Shaping a minibinder for a Flavobacterium nucleoid-associated protein

Our target is the nucleoid-associated protein Q361_10911 from Flavobacterium croceum, or possibly one domain of it.

Target sequence: MFGDIMGMMGKLKEAQQKIEDTKNRLHTVLIDENSHDNLVQITVTASRTIKNITIDDRLLQDKEMLEDYLITTLNKALDRAEKISETELAAVAKEGMPSIPGMDMFR

The site spans the target's N-terminal helical stretch, a helix near its C-terminus and the loop that follows. We begin with an 87-residue minibinder that meets this surface through its first and third helices.

Starting binder: NSDDDDDEERAADRLQLKVFDVKVEVAKELERLMKNPSASNRRRVERALRKLRRVVRDASGNPHLAKIIRQARQFIRLVEAVMDELQ

Here is the predicted structure of the unmutated complex.
């Protein structure tokens, strides 16, 4: 009983370390997103930090259109970043989850 | 390959991460209680267990999480047994 719980707690600590390592790596994973016509290009990290915005000069003529392009493209980039980080973190957590003898949590 | 399947997988990923996070919280509070038994530390474990039970209940309807939920319930029972041993 106490040995079982101590073993589980040790495995959870190991998995938490892997989660933290993955979070640190996600800060460096770059995601490029474009508006449908490539007039706006945005780069974000998988940790949802905006790294770069490139705007085609044609949009500088129409402030409202530029604002709409930015909102749409940014939200798309941030959604992709969230999906990537959630998928990566969930996979690491699943691999590191303690198992009961005879159980196959990854198969 | 539909949008519904992708949304369901994302929801499962979020719930799996939440179950994991709360299991870690329970483990930390239990470790504290084992090092320094007290009514206060016991109450901290009990509060974390209530949170874990709630998260497991909320995740129970998701077929992608059946194994995760079964393992979380086993963890809860083990923590409860340890708590009973410690008083």

All the structures and binding outcomes here come from computation; none is measured. Each candidate carries mutations in the binder and is compared with the template, the best design so far.

1. R10H, in the first helix, leaves predicted binding about the same. Arg10 forms salt bridges with the target's Asp79, Glu82 and Glu86. The shorter, mostly neutral histidine gives these up, but still touches the target's Lys83 and hydrogen-bonds to Glu86. That charge network appears dispensable, and the template stays.

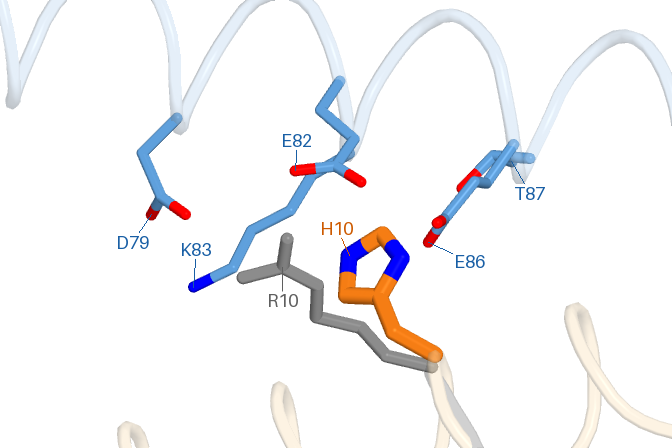
R10H near the target's Asp79, Glu82, Lys83 and Glu86, with the old side chain gray, the new one orange and target residues blue. These views use one predicted model apiece and draw its polar contacts as dashes; some don't hold up in repeat predictions, and the text doesn't count them.

2. With F20M, midway along the first helix, the modelled interaction gets weaker. Phe20 lies among the target's Leu12, Ala15, Gln16, Ile19 and Ala93. Methionine loses Gln16 and reaches Met97 instead. A flexible chain probably fills this largely nonpolar hollow less well than a broad, rigid ring, so we keep Phe20.

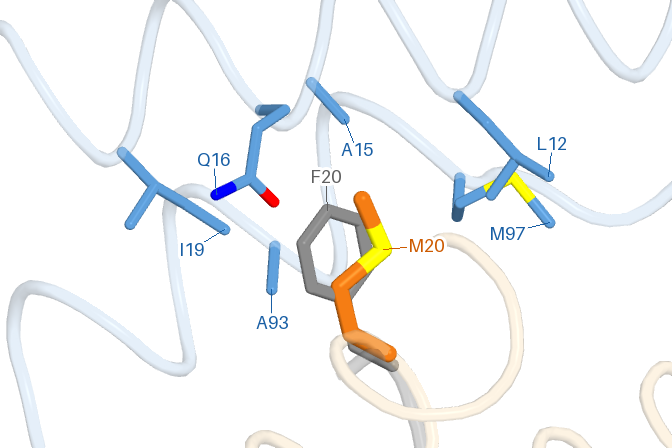
F20M among the target's Leu12, Ala15, Gln16, Ile19, Ala93 and Met97.

3. L17M in the first helix, paired with E85P in the third, makes the candidate much less likely to bind, by the model. In the template, Leu17 rests against the target's Leu89 and Ala90, and Glu85 against Met1 and Phe2. The candidate cannot be placed reliably and is dropped. Proline may disturb the helix end, but we cannot separate the two mutations.

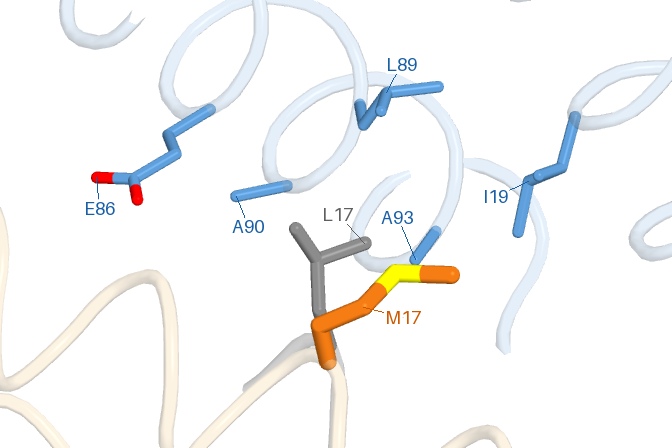
L17M beside the target's Glu86, Leu89, Ala90 and Ala93.

4. Next come F20V and E31L, both in the first helix, and predicted binding is far weaker. The model settles on no dependable arrangement, so we discard the pair. Valine is much smaller than the ring it replaces, while leucine cannot reproduce Glu31's salt bridge to the target's Lys13. Either could contribute, though candidate 2 makes the lost ring a reasonable suspect.

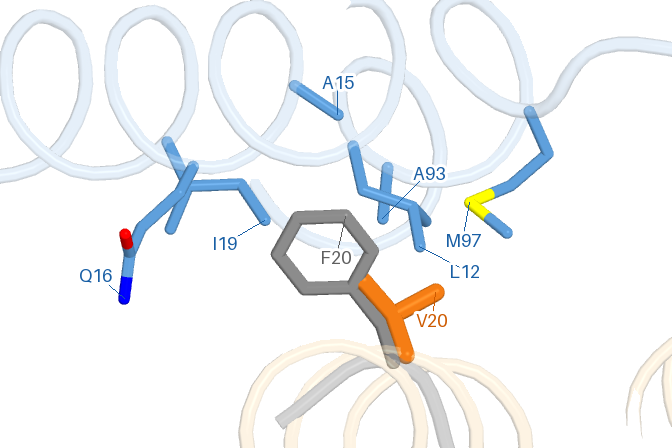
F20V with the target's Leu12, Ala15, Gln16, Ile19 and Ala93.

5. Combining L17A and K23L in the first helix greatly weakens the modelled interaction. Alanine shortens the side chain facing the target's Leu89 and Ala90, and leucine replaces a lysine lying along Leu12 and Met97. Lost nonpolar contact at position 17 is a plausible cause, but the complex is too uncertain to tell. Neither mutation is kept.

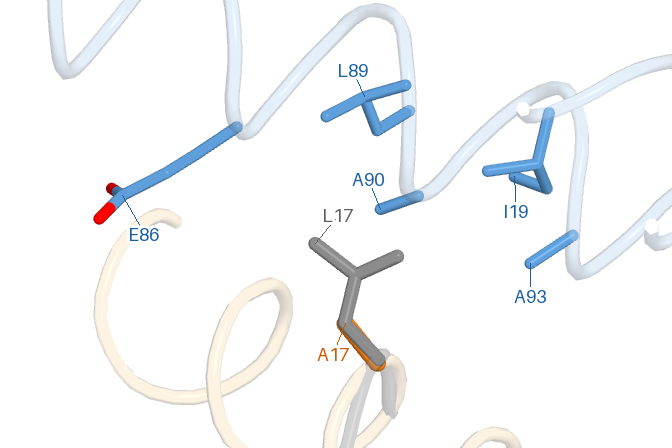
L17A, laid onto the earlier design's pose, near the target's Glu86, Leu89 and Ala90.

6. K67E reverses a charge in the third helix, and the candidate is about as likely to bind, by the model. Neither side chain touches the target consistently, which probably explains the indifference. The binder's Val82 picks up a contact with the target's Met1, but the template stands.

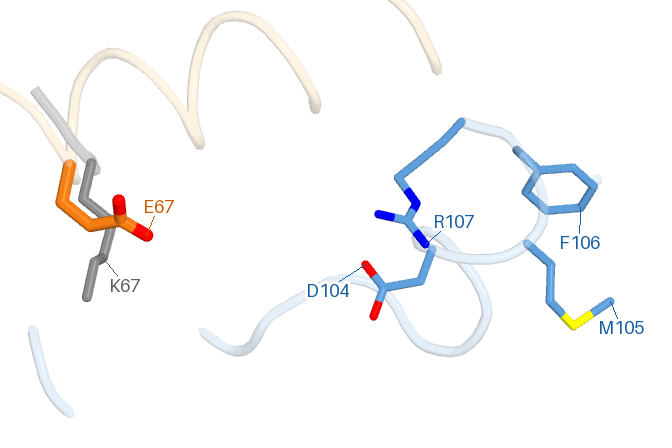
K67E with the target's Asp104, Met105, Phe106 and Arg107.

7. After Q16F, in the first helix, predicted binding is essentially unchanged. The binder's Gln16 touches the target's Ala90 and Lys94 and hydrogen-bonds to the Ala90 backbone. Phenylalanine loses that bond and leans on Ala93 and Lys94. Elsewhere, the binder's Asp13 pairs with the target's Lys94, and its Gln71 meets Met97. Gains and losses may cancel, and we keep the template.

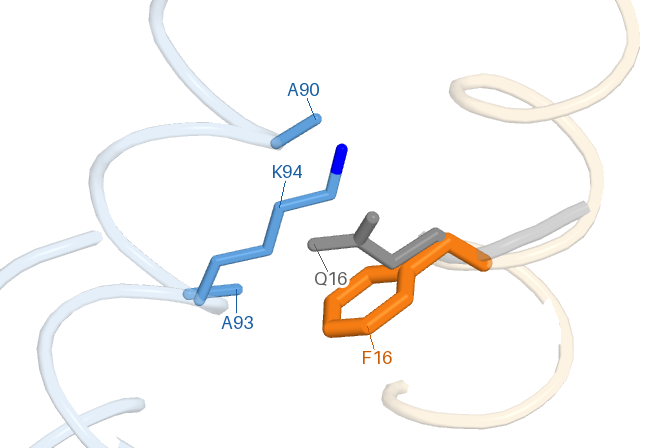
Q16F beside the target's Ala90, Ala93 and Lys94.

8. E31A, late in the first helix, leaves the modelled interaction much as it was. Glu31 contacts the target's Met9 and forms a salt bridge with Lys13; alanine merely grazes Met9. The ion pair seems to add little, perhaps because water competes for both charges. The template is unchanged.

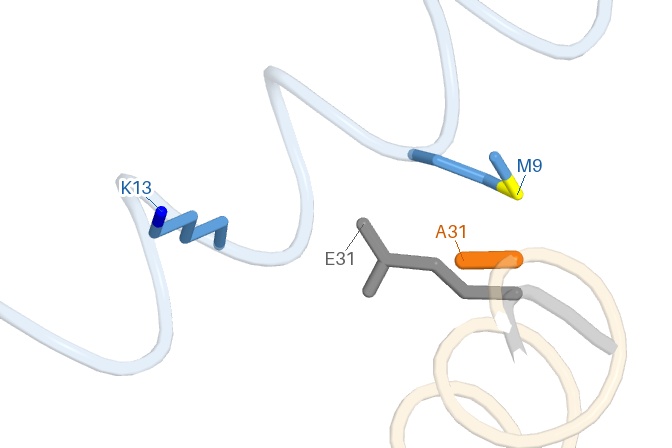
E31A near the target's Met9 and Lys13.

9. F20L gives a candidate that is less likely to bind, by the model. Leucine still reaches the target's Ala15, Ile19 and Ala93, but loses Leu12 and Gln16. The binder's own Gln16 also slips off the target's Ala90, although its Val82 gains Met1. As with methionine, being hydrophobic seems insufficient without the ring's breadth. Phe20 stays.

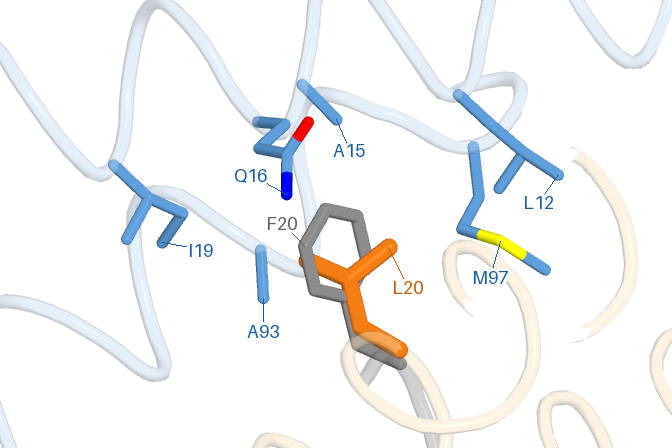
F20L among the target's Leu12, Ala15, Gln16, Ile19 and Ala93.

10. With L17I and A27S, both in the first helix, predicted binding is stronger. Isoleucine keeps leucine's contacts with the target's Leu89 and Ala90 and adds Glu86. Ser27, like the alanine before it, only brushes Met9 and Leu12. The binder's Val82 gains the target's Met1, while its Gln16 loses the hydrogen bond to Ala90. Isoleucine's branching may fit this surface better, but neither mutation is tested alone. Both enter the template.

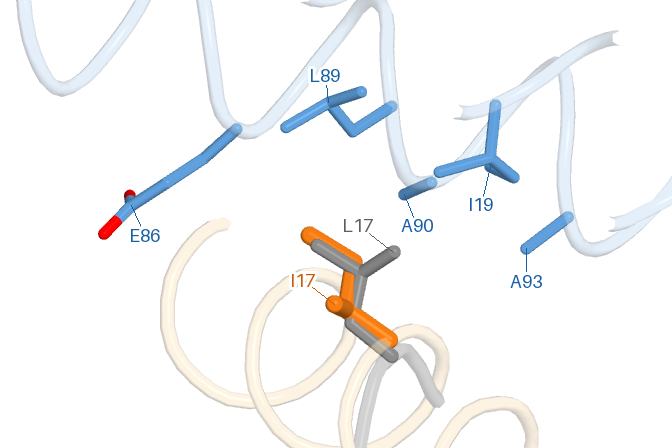
L17I beside the target's Glu86, Leu89 and Ala90.

11. On this new template, Q16I strengthens the modelled interaction. The binder's glutamine here touches the target's Ala90, Ala93 and Lys94, hydrogen-bonding to the Ala93 backbone. Isoleucine keeps just Ala90 and Lys94, while the binder's Leu78 gains Met1. A compact nonpolar group may suit the alanine methyl and lysine's hydrocarbon stem. Phenylalanine brought no benefit on the earlier template, so shape may matter too. We carry Ile16 forward.

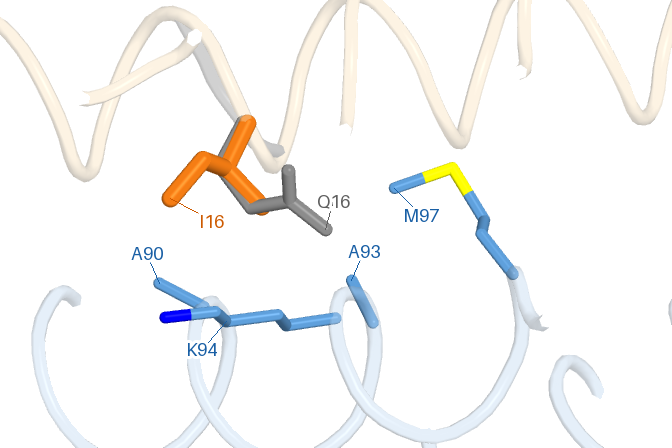
Q16I near the target's Ala90, Ala93, Lys94 and Met97.

12. K23R keeps the positive charge, and predicted binding holds steady. Lys23 lies against the target's Leu12 and Met97. Arginine retains Leu12 but trades Met97 for Pro98, hydrogen-bonding to its backbone. The new bond brings no net advantage, and arginine is not adopted.

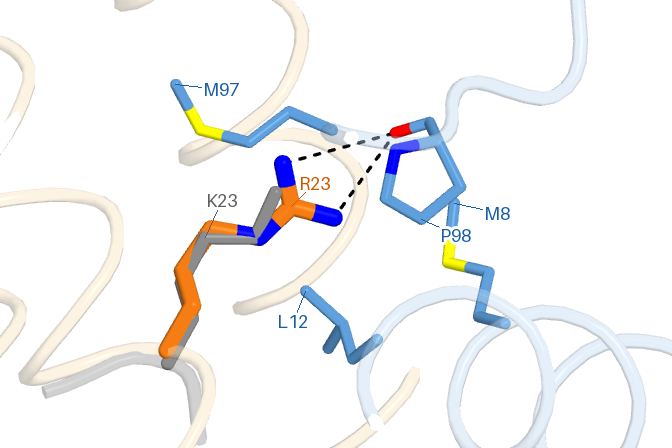
K23R with the target's Met8, Leu12, Met97 and Pro98.

13. With E31D, the candidate is neither more nor less likely to bind, by the model. The shorter acid still touches the target's Met9 but no longer pairs with Lys13. As with alanine, losing the salt bridge has no clear cost. We retain the template.

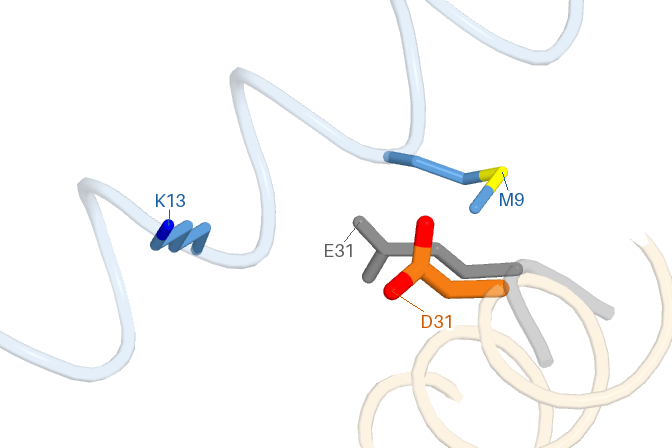
E31D beside the target's Met9 and Lys13.

14. E31Q removes the charge while keeping the length, and the modelled interaction stays about level. Glutamine makes only glancing contact with the target's Met9 and has no salt bridge to Lys13; the binder's Val24 also loses Leu12. Position 31 looks tolerant, and Glu31 remains.

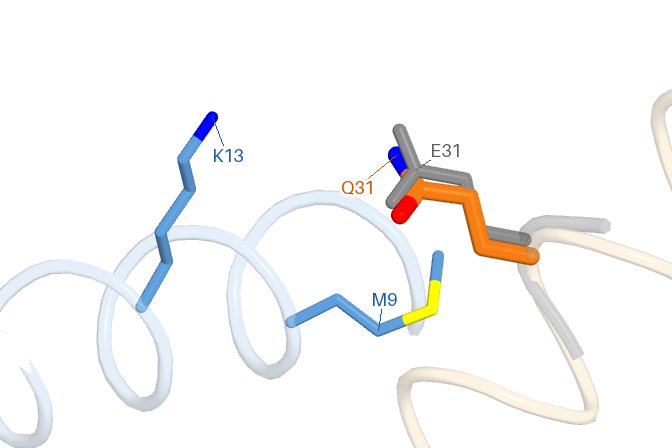
E31Q with the target's Met9 and Lys13.

15. Q74N, in the third helix, makes no real difference to predicted binding. Both amides hydrogen-bond to the backbone of the target's Met103, and asparagine also nestles against that residue. The loop seems able to accommodate either length, so the template stays.

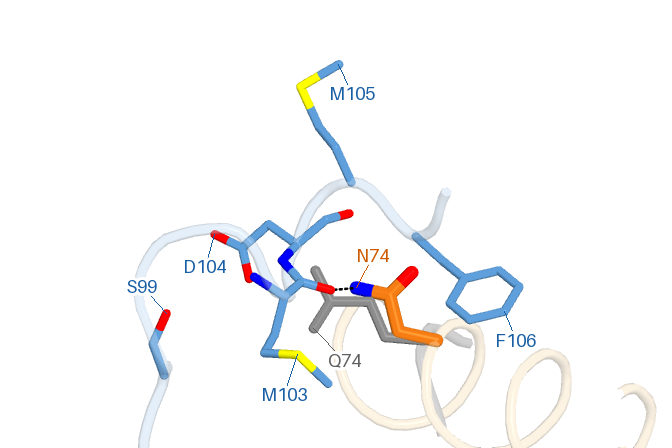
Q74N near the target's Ser99, Met103 and Asp104.

16. K23S makes the candidate more likely to bind, by the model. Serine touches the target's Leu12 and Met97, just as lysine does, and the differences lie elsewhere. The binder's Gln71 now meets the target's Met97, its Gln74 hydrogen-bonds to the Ile100 backbone, and its Leu78 trades Met1 for Met8. Its Phe20 loses Met97, and its Met34 loses Phe2. Removing a long, charged side chain may let the target's loop settle against the third helix. Ser23 joins the template.

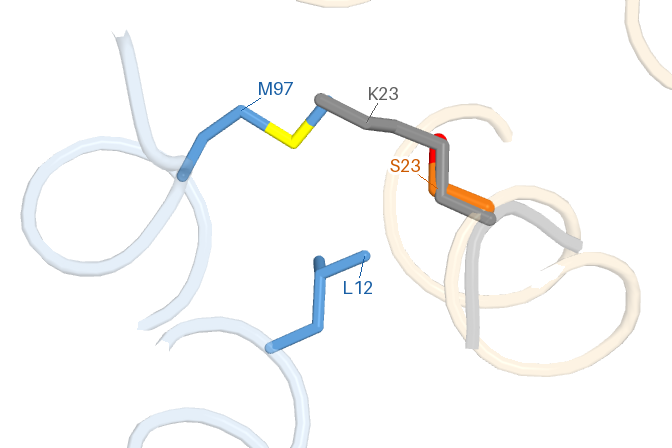
K23S beside the target's Leu12 and Met97.

17. With R14K, in the first helix, the modelled interaction is about as strong as before. Lysine preserves both arginine's close contact and its salt bridge with the target's Glu86, and the binder's Met34 regains Phe2. Either positive side chain seems to serve, and we keep Arg14.

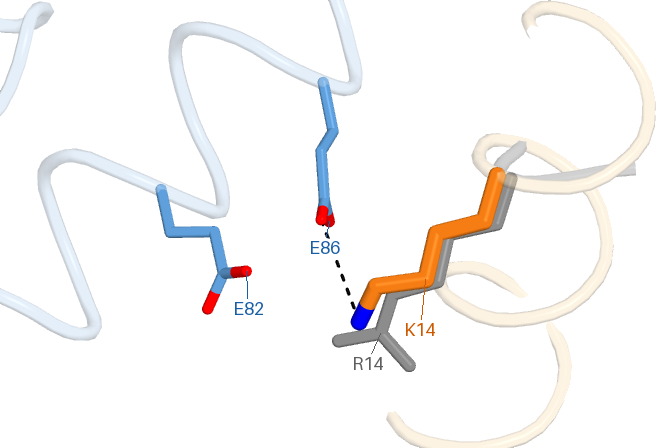
R14K near the target's Glu82 and Glu86.

The best design overall is candidate 16, carrying Q16I, L17I, K23S and A27S. Its predicted binding is far stronger than that of the starting design, and the model is confident in its interface.

Final binder: NSDDDDDEERAADRLIIKVFDVSVEVSKELERLMKNPSASNRRRVERALRKLRRVVRDASGNPHLAKIIRQARQFIRLVEAVMDELQ

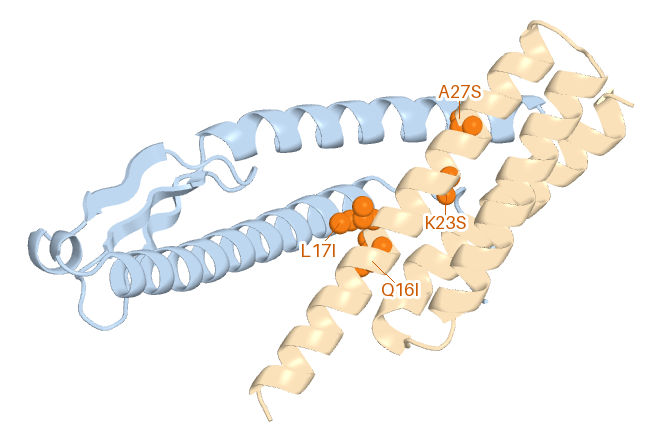
The final complex, with the target pale blue, the binder pale orange and side chains that differ from the start as orange spheres.

So what does this target want? The predictions favor a nonpolar center on the binder's first helix. Phe20 spans the target's Leu12, Ala15, Gln16, Ile19 and Ala93. Beside it, Ile16 covers the target's Ala90 and Lys94, and Ile17 meets Glu86, Leu89 and Ala90, though its benefit is seen only together with Ser27. At position 23, small serine is preferred to lysine or arginine.

The binder's Leu30, Met34, Phe75, Leu78 and Val82 cover the target's hydrophobic N-terminal stretch, while its Gln71 and Gln74 hydrogen-bond to the C-terminal loop. Of these, only Gln74 is varied, so the others' importance is inferred from structure. The binder's Asp6, Arg10 and Arg14 complement the target's charges around Lys83 and Glu86, but the substitutions tried at 10 and 14 change little, as do the single mutations at 31 and 67.

The predictions argue against replacing Phe20 with an aliphatic side chain, and against the pairs L17M with E85P, F20V with E31L, and L17A with K23L. Overall, they favor well-fitted side chains at the center over added polar contacts at the edges.